Engineer: An arginine sits on a loop at this site, offering both a positive charge and a long stem to lie against. It belongs to archaeal translation initiation factor 2 subunit beta, and the binder is a nanobody.

The target sequence is: MANYEDLLNSAYEKVKQIDTSGERFEIPKIQGHFEGRKTILTNFFQVASHIRRDPEHFQKFILKELAASGQREGERLVLNIKVPSAKINPKIEQYVKEFVLCKECGKPDTELVKDERLTFINCLACGAKHSVRSKI

The starting nanobody is: EVQLVESGGGLVQAGESLRLSCAASGSISGINNMGWYRQPPGKQREGVAAIYIDGRTIYAESVKGRFAISKANAKNTVYLQMNSLRPEDTAVYYCKVIRELQLYWGQGTQVTVSS

Predicted complex (target, then binder):
Amino acid sequence: MANYEDLLNSAYEKVKQIDTSGERFEIPKIQGHFEGRKTILTNFFQVASHIRRDPEHFQKFILKELAASGQREGERLVLNIKVPSAKINPKIEQYVKEFVLCKECGKPDTELVKDERLTFINCLACGAKHSVRSKI
Amino acid sequence: EVQLVESGGGLVQAGESLRLSCAASGSISGINNMGWYRQPPGKQREGVAAIYIDGRTIYAESVKGRFAISKANAKNTVYLQMNSLRPEDTAVYYCKVIRELQLYWGQGTQVTVSS
Repeated sequence: MANYEDLLNSAYEKVKQIDTSGERFEIPKIQGHFEGRKTILTNFFQVASHIRRDPEHFQKFILKELAASGQREGERLVLNIKVPSAKINPKIEQYVKEFVLCKECGKPDTELVKDERLTFINCLACGAKHSVRSKI
Repeated sequence: EVQLVESGGGLVQAGESLRLSCAASGSISGINNMGWYRQPPGKQREGVAAIYIDGRTIYAESVKGRFAISKANAKNTVYLQMNSLRPEDTAVYYCKVIRELQLYWGQGTQVTVSS
């Protein structure tokens, strides 16, 4: 009994790992709340992981777009201004459009890579390579 | 620096399988993804597959359904299972790591698929 169920669960996990490509792509909404004059973003780094991007690059972009300073505290990003999630989510969508989606085919199956002074999006789905701005 | 050690290449017949492996060592903190590129004869290096720290994967369209990338969490090792190989999969396969937006490459391993 236990051996059969363990074997089934192991087989399902192997199948899920094979089937879990990065083909399904949705941008999670940022979640947060205010504490005093600050905004606490509770899932910022989960969003970075979901969009498959380096958290420092993503954070630098968002802070610059919000004209804000902030710092990582554990699993949270703390912004030194009050800003509602409704103003942050469009900036995340802008980041995804600029740094995540392939300029040729539109798919998110991409890598962001610096090479010398240039930064590129390399698309694994269609093979396109496009430069993007290096300076955030 | 990141050091990458690849193995598993070779000569096989069309329709057969190979498994590549790549172990990362050195400055491995901050690795965002690991994976594989390949360089077919006379062509530019192209992406094949990548796996992110959270286990999600991406694949080139030409290999979807035939290749599977996986990793051994405790060993910083990535594997590429290549099934139903075709002559057009012939290439030097390079392990790669992206750490803080920088690409690091392995030495390459030859995969040759004869008809």

How do they meet?

Analyst: The structures and binding effects here all come from computation, not measurement. Numbering runs sequentially along each chain, without an antibody scheme. That arginine is the target's Arg52, and the binder's CDR2 residues Tyr52 and Ile58 rest against it. CDR3 lies along the target strand from Glu111 to Lys114, while the binder's Tyr37 and Lys96 bond to Glu111.

Engineer: What do Glu100His and Leu103Met do in CDR3?

Analyst: Computed binding goes up, and this becomes the running best. Met103 covers the target's Val113 as leucine did. His100 only grazes the target's Asp54 and Glu56, but removing a negative charge near those acids may help. Neither mutation is tested alone.

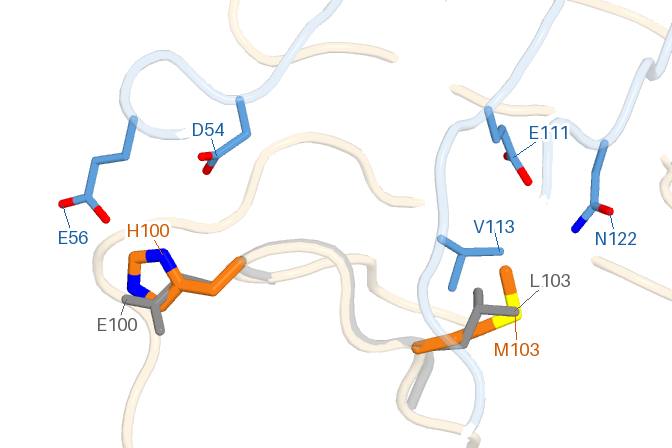
Leu103Met and Glu100His near the target's Asp54, Glu56 and Val113, with old side chains gray, new ones orange and target residues blue. Only one of the repeated predictions is pictured each time, with dashes for its possible hydrogen bonds; the text follows the consensus of the predictions, so the two can differ.

Engineer: What about Ala50Tyr and Asp54Ser in CDR2, with Leu101Phe and Met103Leu in CDR3?

Analyst: That ranks far lower and is dropped. Tyr50 reaches the target's Glu111 and Leu124, which alanine hardly touched, and Phe101 keeps leucine's contacts. But the pose shifts, breaking hydrogen bonds from the binder's Tyr37 to Glu111 and from its Arg56 to the target's His50 backbone. The added bulk may displace the binder.

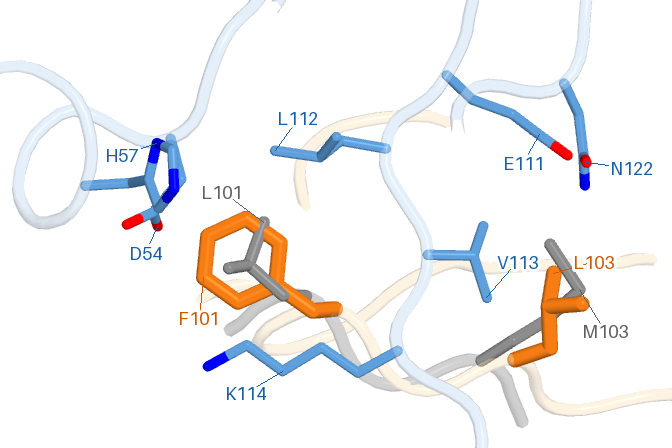
Leu101Phe and Met103Leu beside the target's His57, Val113 and Lys114.

Engineer: And Asn32Leu in CDR1 with Tyr52Asp in CDR2?

Analyst: The pair ranks higher and is carried forward. Leu32 nestles against the target's Arg53 and Asp54, which asparagine only brushed. Asp52 trades tyrosine's packing and its hydrogen bond to the target's Thr110 backbone for a salt bridge with Arg52. The binder's His100 also gains a hydrogen bond to the target's Asp54. Either mutation could be responsible.

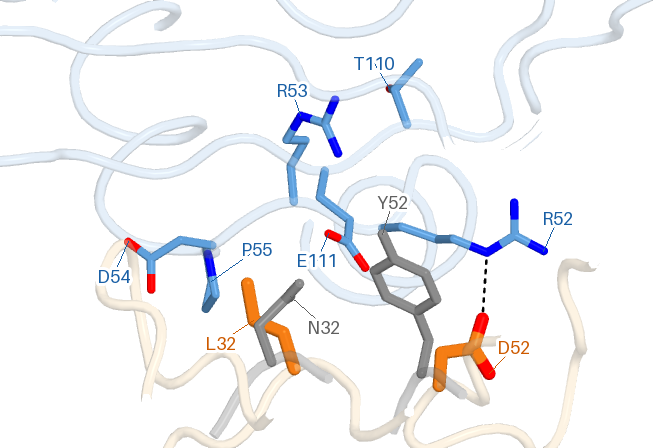
Asn32Leu and Tyr52Asp with the target's Arg52, Arg53, Asp54 and Thr110.

Engineer: How do Ile53Lys and Tyr59Arg fare in CDR2?

Analyst: Computed binding stays about level, so the running best stands. Lys53 leans on the target's Ser49 more than isoleucine did, while Arg59, like tyrosine, only skims Leu124 and Ala125. Both positions seem peripheral.

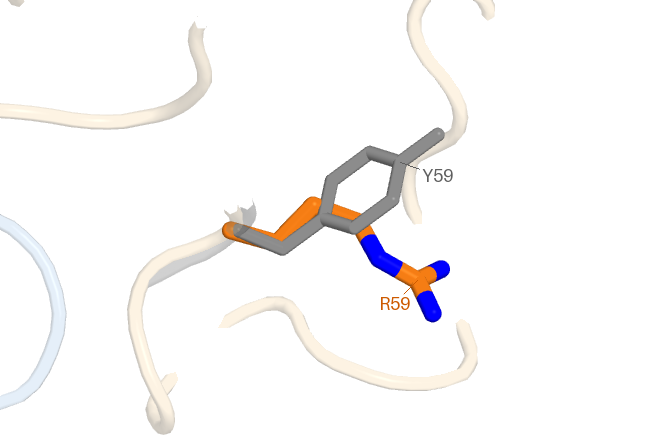
Tyr59Arg, with no target residue close enough to be drawn.

Engineer: Suppose the trial is Arg56Trp with His100Ile?

Analyst: Computed binding goes down sharply, and neither is kept. The variant has no reliable pose, so its contacts are unknown. In the running best, Arg56 hydrogen-bonds to the backbone of the target's Ser49 and His50, and His100 to the target's Asp54. Isoleucine's side chain cannot hydrogen-bond and tryptophan is rigid and bulky, so both links are plausibly at risk.

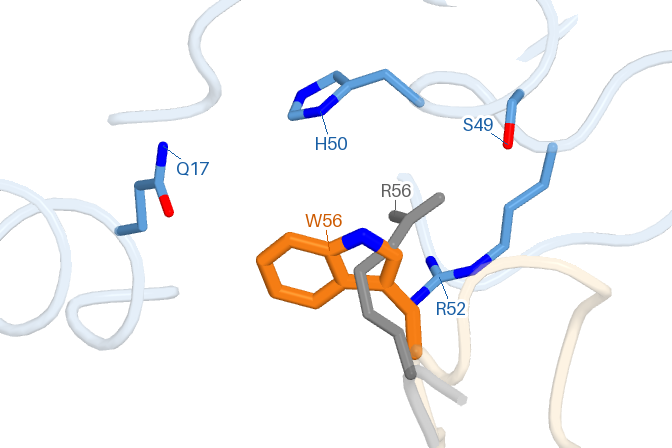
Arg56Trp laid onto the earlier pose, near the target's Ser49, His50 and Arg52.

Engineer: What happens with Asp54Gly and Arg56Ile in CDR2?

Analyst: The design ranks lower and is set aside. Gly54 loses aspartate's hydrogen bond to the target's Ser49. Ile56 touches the target's Arg52 but gives up both backbone hydrogen bonds, and the binder's Asp52 loses its salt bridge. Nonpolar contact apparently cannot replace this polar network.

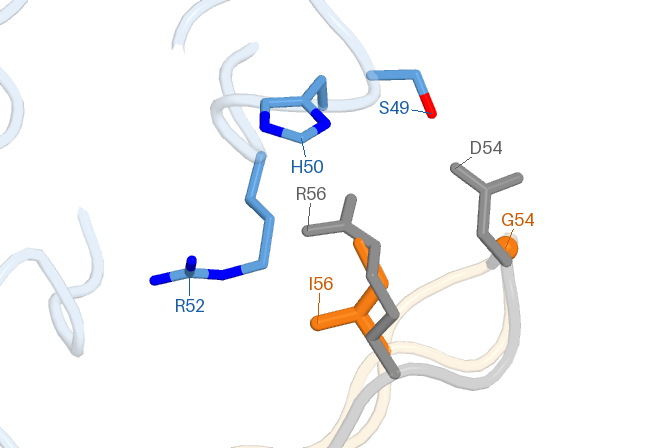
Arg56Ile and Asp54Gly beside the target's Ser49, His50 and Arg52.

Engineer: And Asp52Ala with Asp54Leu, in the same loop?

Analyst: Computed binding goes a long way down, leaving the running best unchanged. Ala52 touches the target's Arg52 without a salt bridge. Leu54 loses the hydrogen bond to the target's Ser49, and the binder's Arg56 lets go of that serine's backbone. Removing both acids probably loosens CDR2 on this polar, positively charged patch.

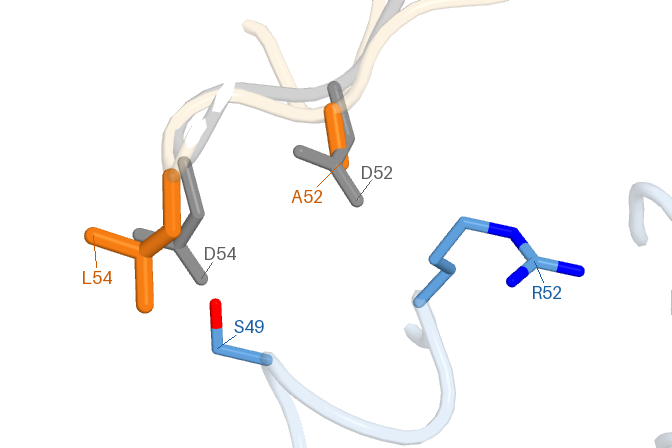
Asp52Ala and Asp54Leu with the target's Ser49 and Arg52.

Engineer: Where do Asp52Tyr, Arg56Gln and Leu101Glu land?

Analyst: They rank higher, giving a new running best. Tyr52 returns to packing against the target's Arg52 in place of the salt bridge. Gln56 keeps the backbone bonds to Ser49 and His50, and it hydrogen-bonds to the target's Arg52, where arginine had put two positive charges together. In CDR3, Glu101 keeps leucine's backbone bond to the target's Lys114 and adds a salt bridge to it, though it sits near the target's acidic Asp54. Relieving the repulsion at position 56 is a plausible explanation, but this trial does not isolate it.

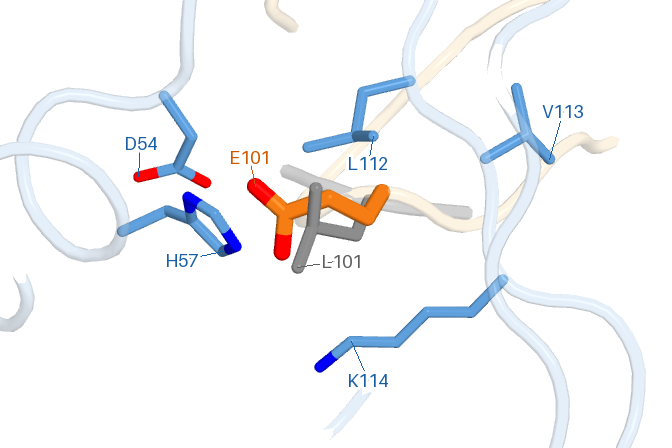
Leu101Glu among the target's Asp54, His57, Leu112 and Lys114.

Engineer: What of Ile28Thr and Ser29Asp in CDR1, Ile53Asp in CDR2 and Arg99Lys in CDR3?

Analyst: Up goes computed binding, and all four join the running best. None of these positions holds a steady target contact before or after. The binder's framework Glu61 gains a backbone hydrogen bond with the target's Ala125, but the contacts do not explain how these mutations help.

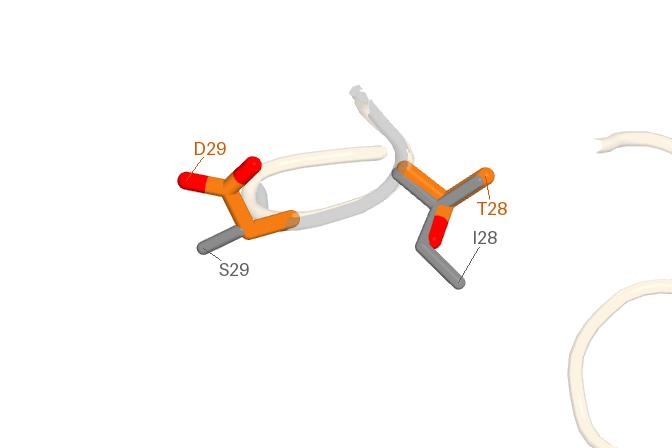
Ile28Thr and Ser29Asp, with the old binder laid onto the new pose and no target residue close enough to be drawn.

Engineer: Does Glu101Met with Met103Leu change anything in CDR3?

Analyst: It ranks about the same and is not adopted. Met101 keeps glutamate's packing and the backbone bond to the target's Lys114, and Leu103 still covers Val113. The like-charge pairing with the target's Asp54 disappears, but so does His100's hydrogen bond to it. Glu101's salt bridge is already missing from the running best's model, so its charge seems dispensable.

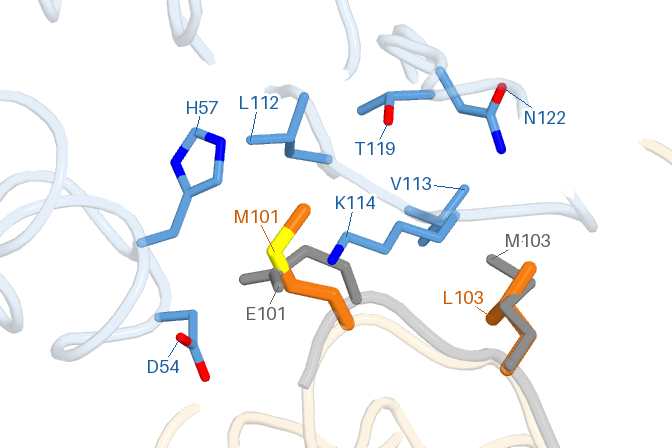
Glu101Met and Met103Leu near the target's Asp54, Val113 and Lys114.

Engineer: How about Leu32Glu in CDR1, with Tyr52Arg, Asp54Phe and Tyr59Lys in CDR2?

Analyst: This ranks much lower and is discarded. Glu32 gives up leucine's contact with the target's Arg53 and sits near the target's Asp54. The binder's new Arg52 makes backbone hydrogen bonds but approaches the target's Arg53. Phe54 rests on the target's Ser49, Lys59 remains marginal, and the binder's Gln56 loses its bond to His50. The two new like-charge pairings may outweigh the added contacts.

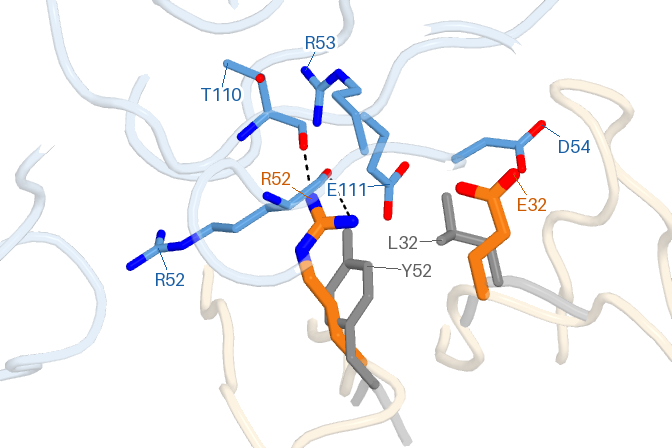
Tyr52Arg and Leu32Glu facing the target's Arg52, Arg53 and Asp54.

Engineer: And Asn33Arg, Tyr52Arg and Glu101Asp, one in each CDR?

Analyst: Computed binding goes down steeply, so the running best holds. With no dependable pose, only the old contacts offer clues. Asn33 hydrogen-bonded to the target's Glu111, and Tyr52 lay against the target's Arg52. A long arginine may not fit at 33, and one at 52 again brings positive charge toward a positive loop. The effect of shortening Glu101 cannot be separated out.

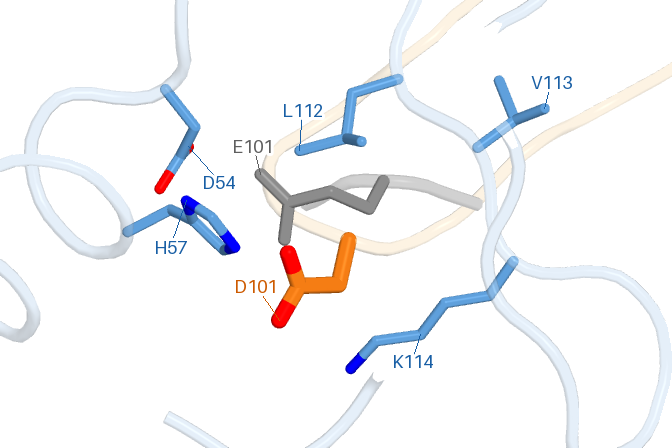
Glu101Asp laid onto the earlier pose, near the target's Asp54, His57 and Lys114.

Engineer: What comes of Tyr52Glu, Asp54Ser and Ile58Thr in CDR2, plus Gln102Arg in CDR3?

Analyst: The variant ranks far lower and goes no further. Its placement is uncertain. Tyr52 and Ile58 both packed against the target's Arg52, with Ile58 also reaching Asp109 and Leu124, so losing that nonpolar surface may be costly. The binder's Asp54 and Gln102 made only faint contacts. Evidently an acid at 52 does not guarantee a higher rank.

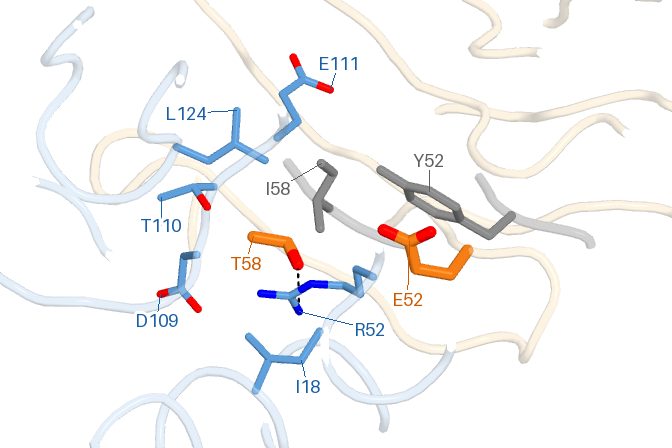
Ile58Thr and Tyr52Glu with the target's Arg52, Asp109 and Leu124.

Engineer: What about Glu101Gly and Gln102Ile in CDR3?

Analyst: Computed binding is essentially unchanged, and the running best stays. Gly101 sheds all of glutamate's packing but keeps the backbone bond to the target's Lys114. Ile102, like glutamine, scarcely reaches that lysine, and His100 loses its hydrogen bond. This suggests the main chain matters more than the side chain at 101.

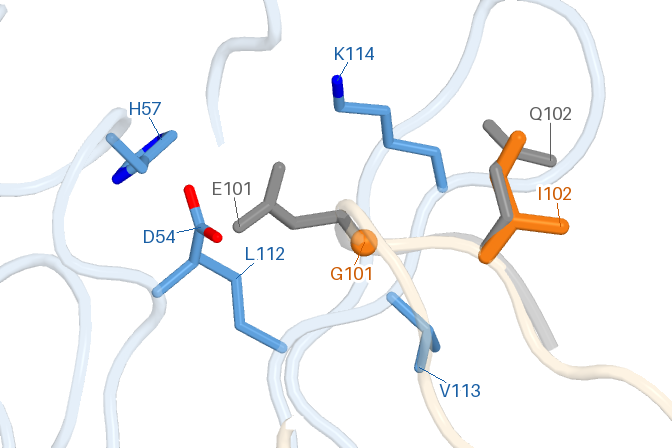
Glu101Gly and Gln102Ile beside the target's His57, Leu112 and Lys114.

Engineer: And Asn33Tyr in CDR1, with Tyr52Leu and Asp54Asn in CDR2?

Analyst: That ranks far below the running best and is not kept. No trustworthy pose emerges. The mutations replace Asn33, which bonded to the target's Glu111, remove the ring lying against the target's Arg52, and neutralize the binder's Asp54 near Ser49. Any of these could contribute.

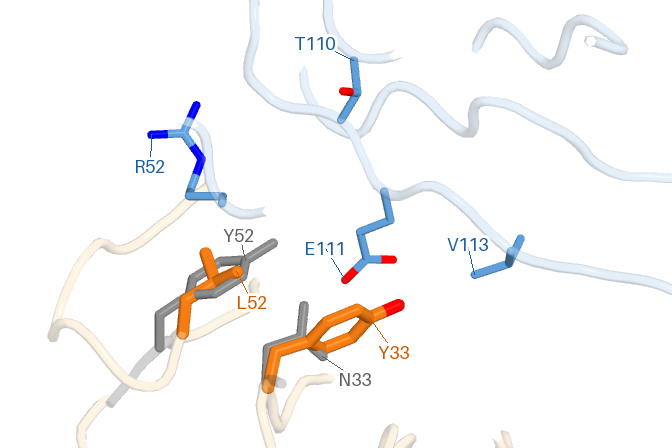
Tyr52Leu and Asn33Tyr laid onto the earlier pose, near the target's Arg52, Thr110 and Glu111.

Engineer: Which design is best overall?

Analyst: The one carrying Ile28Thr, Ser29Asp, Asn32Leu, Ile53Asp, Arg56Gln, Arg99Lys, Glu100His, Leu101Glu and Leu103Met. It ranks far higher than the start, with a confidently predicted interface.

Its sequence is: EVQLVESGGGLVQAGESLRLSCAASGSTDGILNMGWYRQPPGKQREGVAAIYDDGQTIYAESVKGRFAISKANAKNTVYLQMNSLRPEDTAVYYCKVIKHEQMYWGQGTQVTVSS

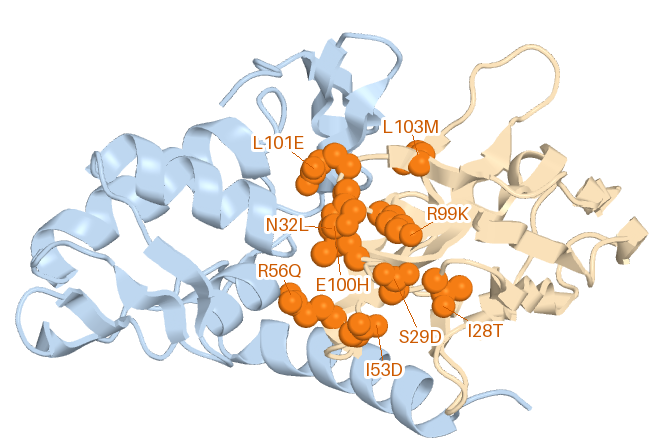
The final complex, with the target pale blue, the binder pale orange and side chains that differ from the start as orange spheres.

Engineer: So what does this target want from a binder?

Analyst: The predictions favor surrounding the target's Arg52 with packing from Tyr52 and Ile58, plus a neutral hydrogen-bonding Gln56 that also holds the Ser49 and His50 backbone. Aspartate at binder position 52 appears workable too. Beside these, Leu32 supplies nonpolar contact with the target's Arg53.

On the strand, they favor polar partners for the target's Glu111, here Asn33, Tyr37 and Lys96, and nonpolar cover for Val113 from Ile98 and methionine or leucine at 103. Position 101 supplies a backbone bond to Lys114 and tolerates glutamate, methionine or glycine. The framework's Glu61 and Lys64 pair with the target's Lys107 and Asp109.

They disfavor arginine at binder position 52, an acid at 32, bulk at 33 or 50, and nonpolar side chains at 56. Every trial replacing the binder's Asp54 also ranks lower, despite its light final contact. These mutations all come in combinations, so each warning is an inference, but the predictions favor keeping that aspartate and preserving the hydrogen bonds around the arginine loop.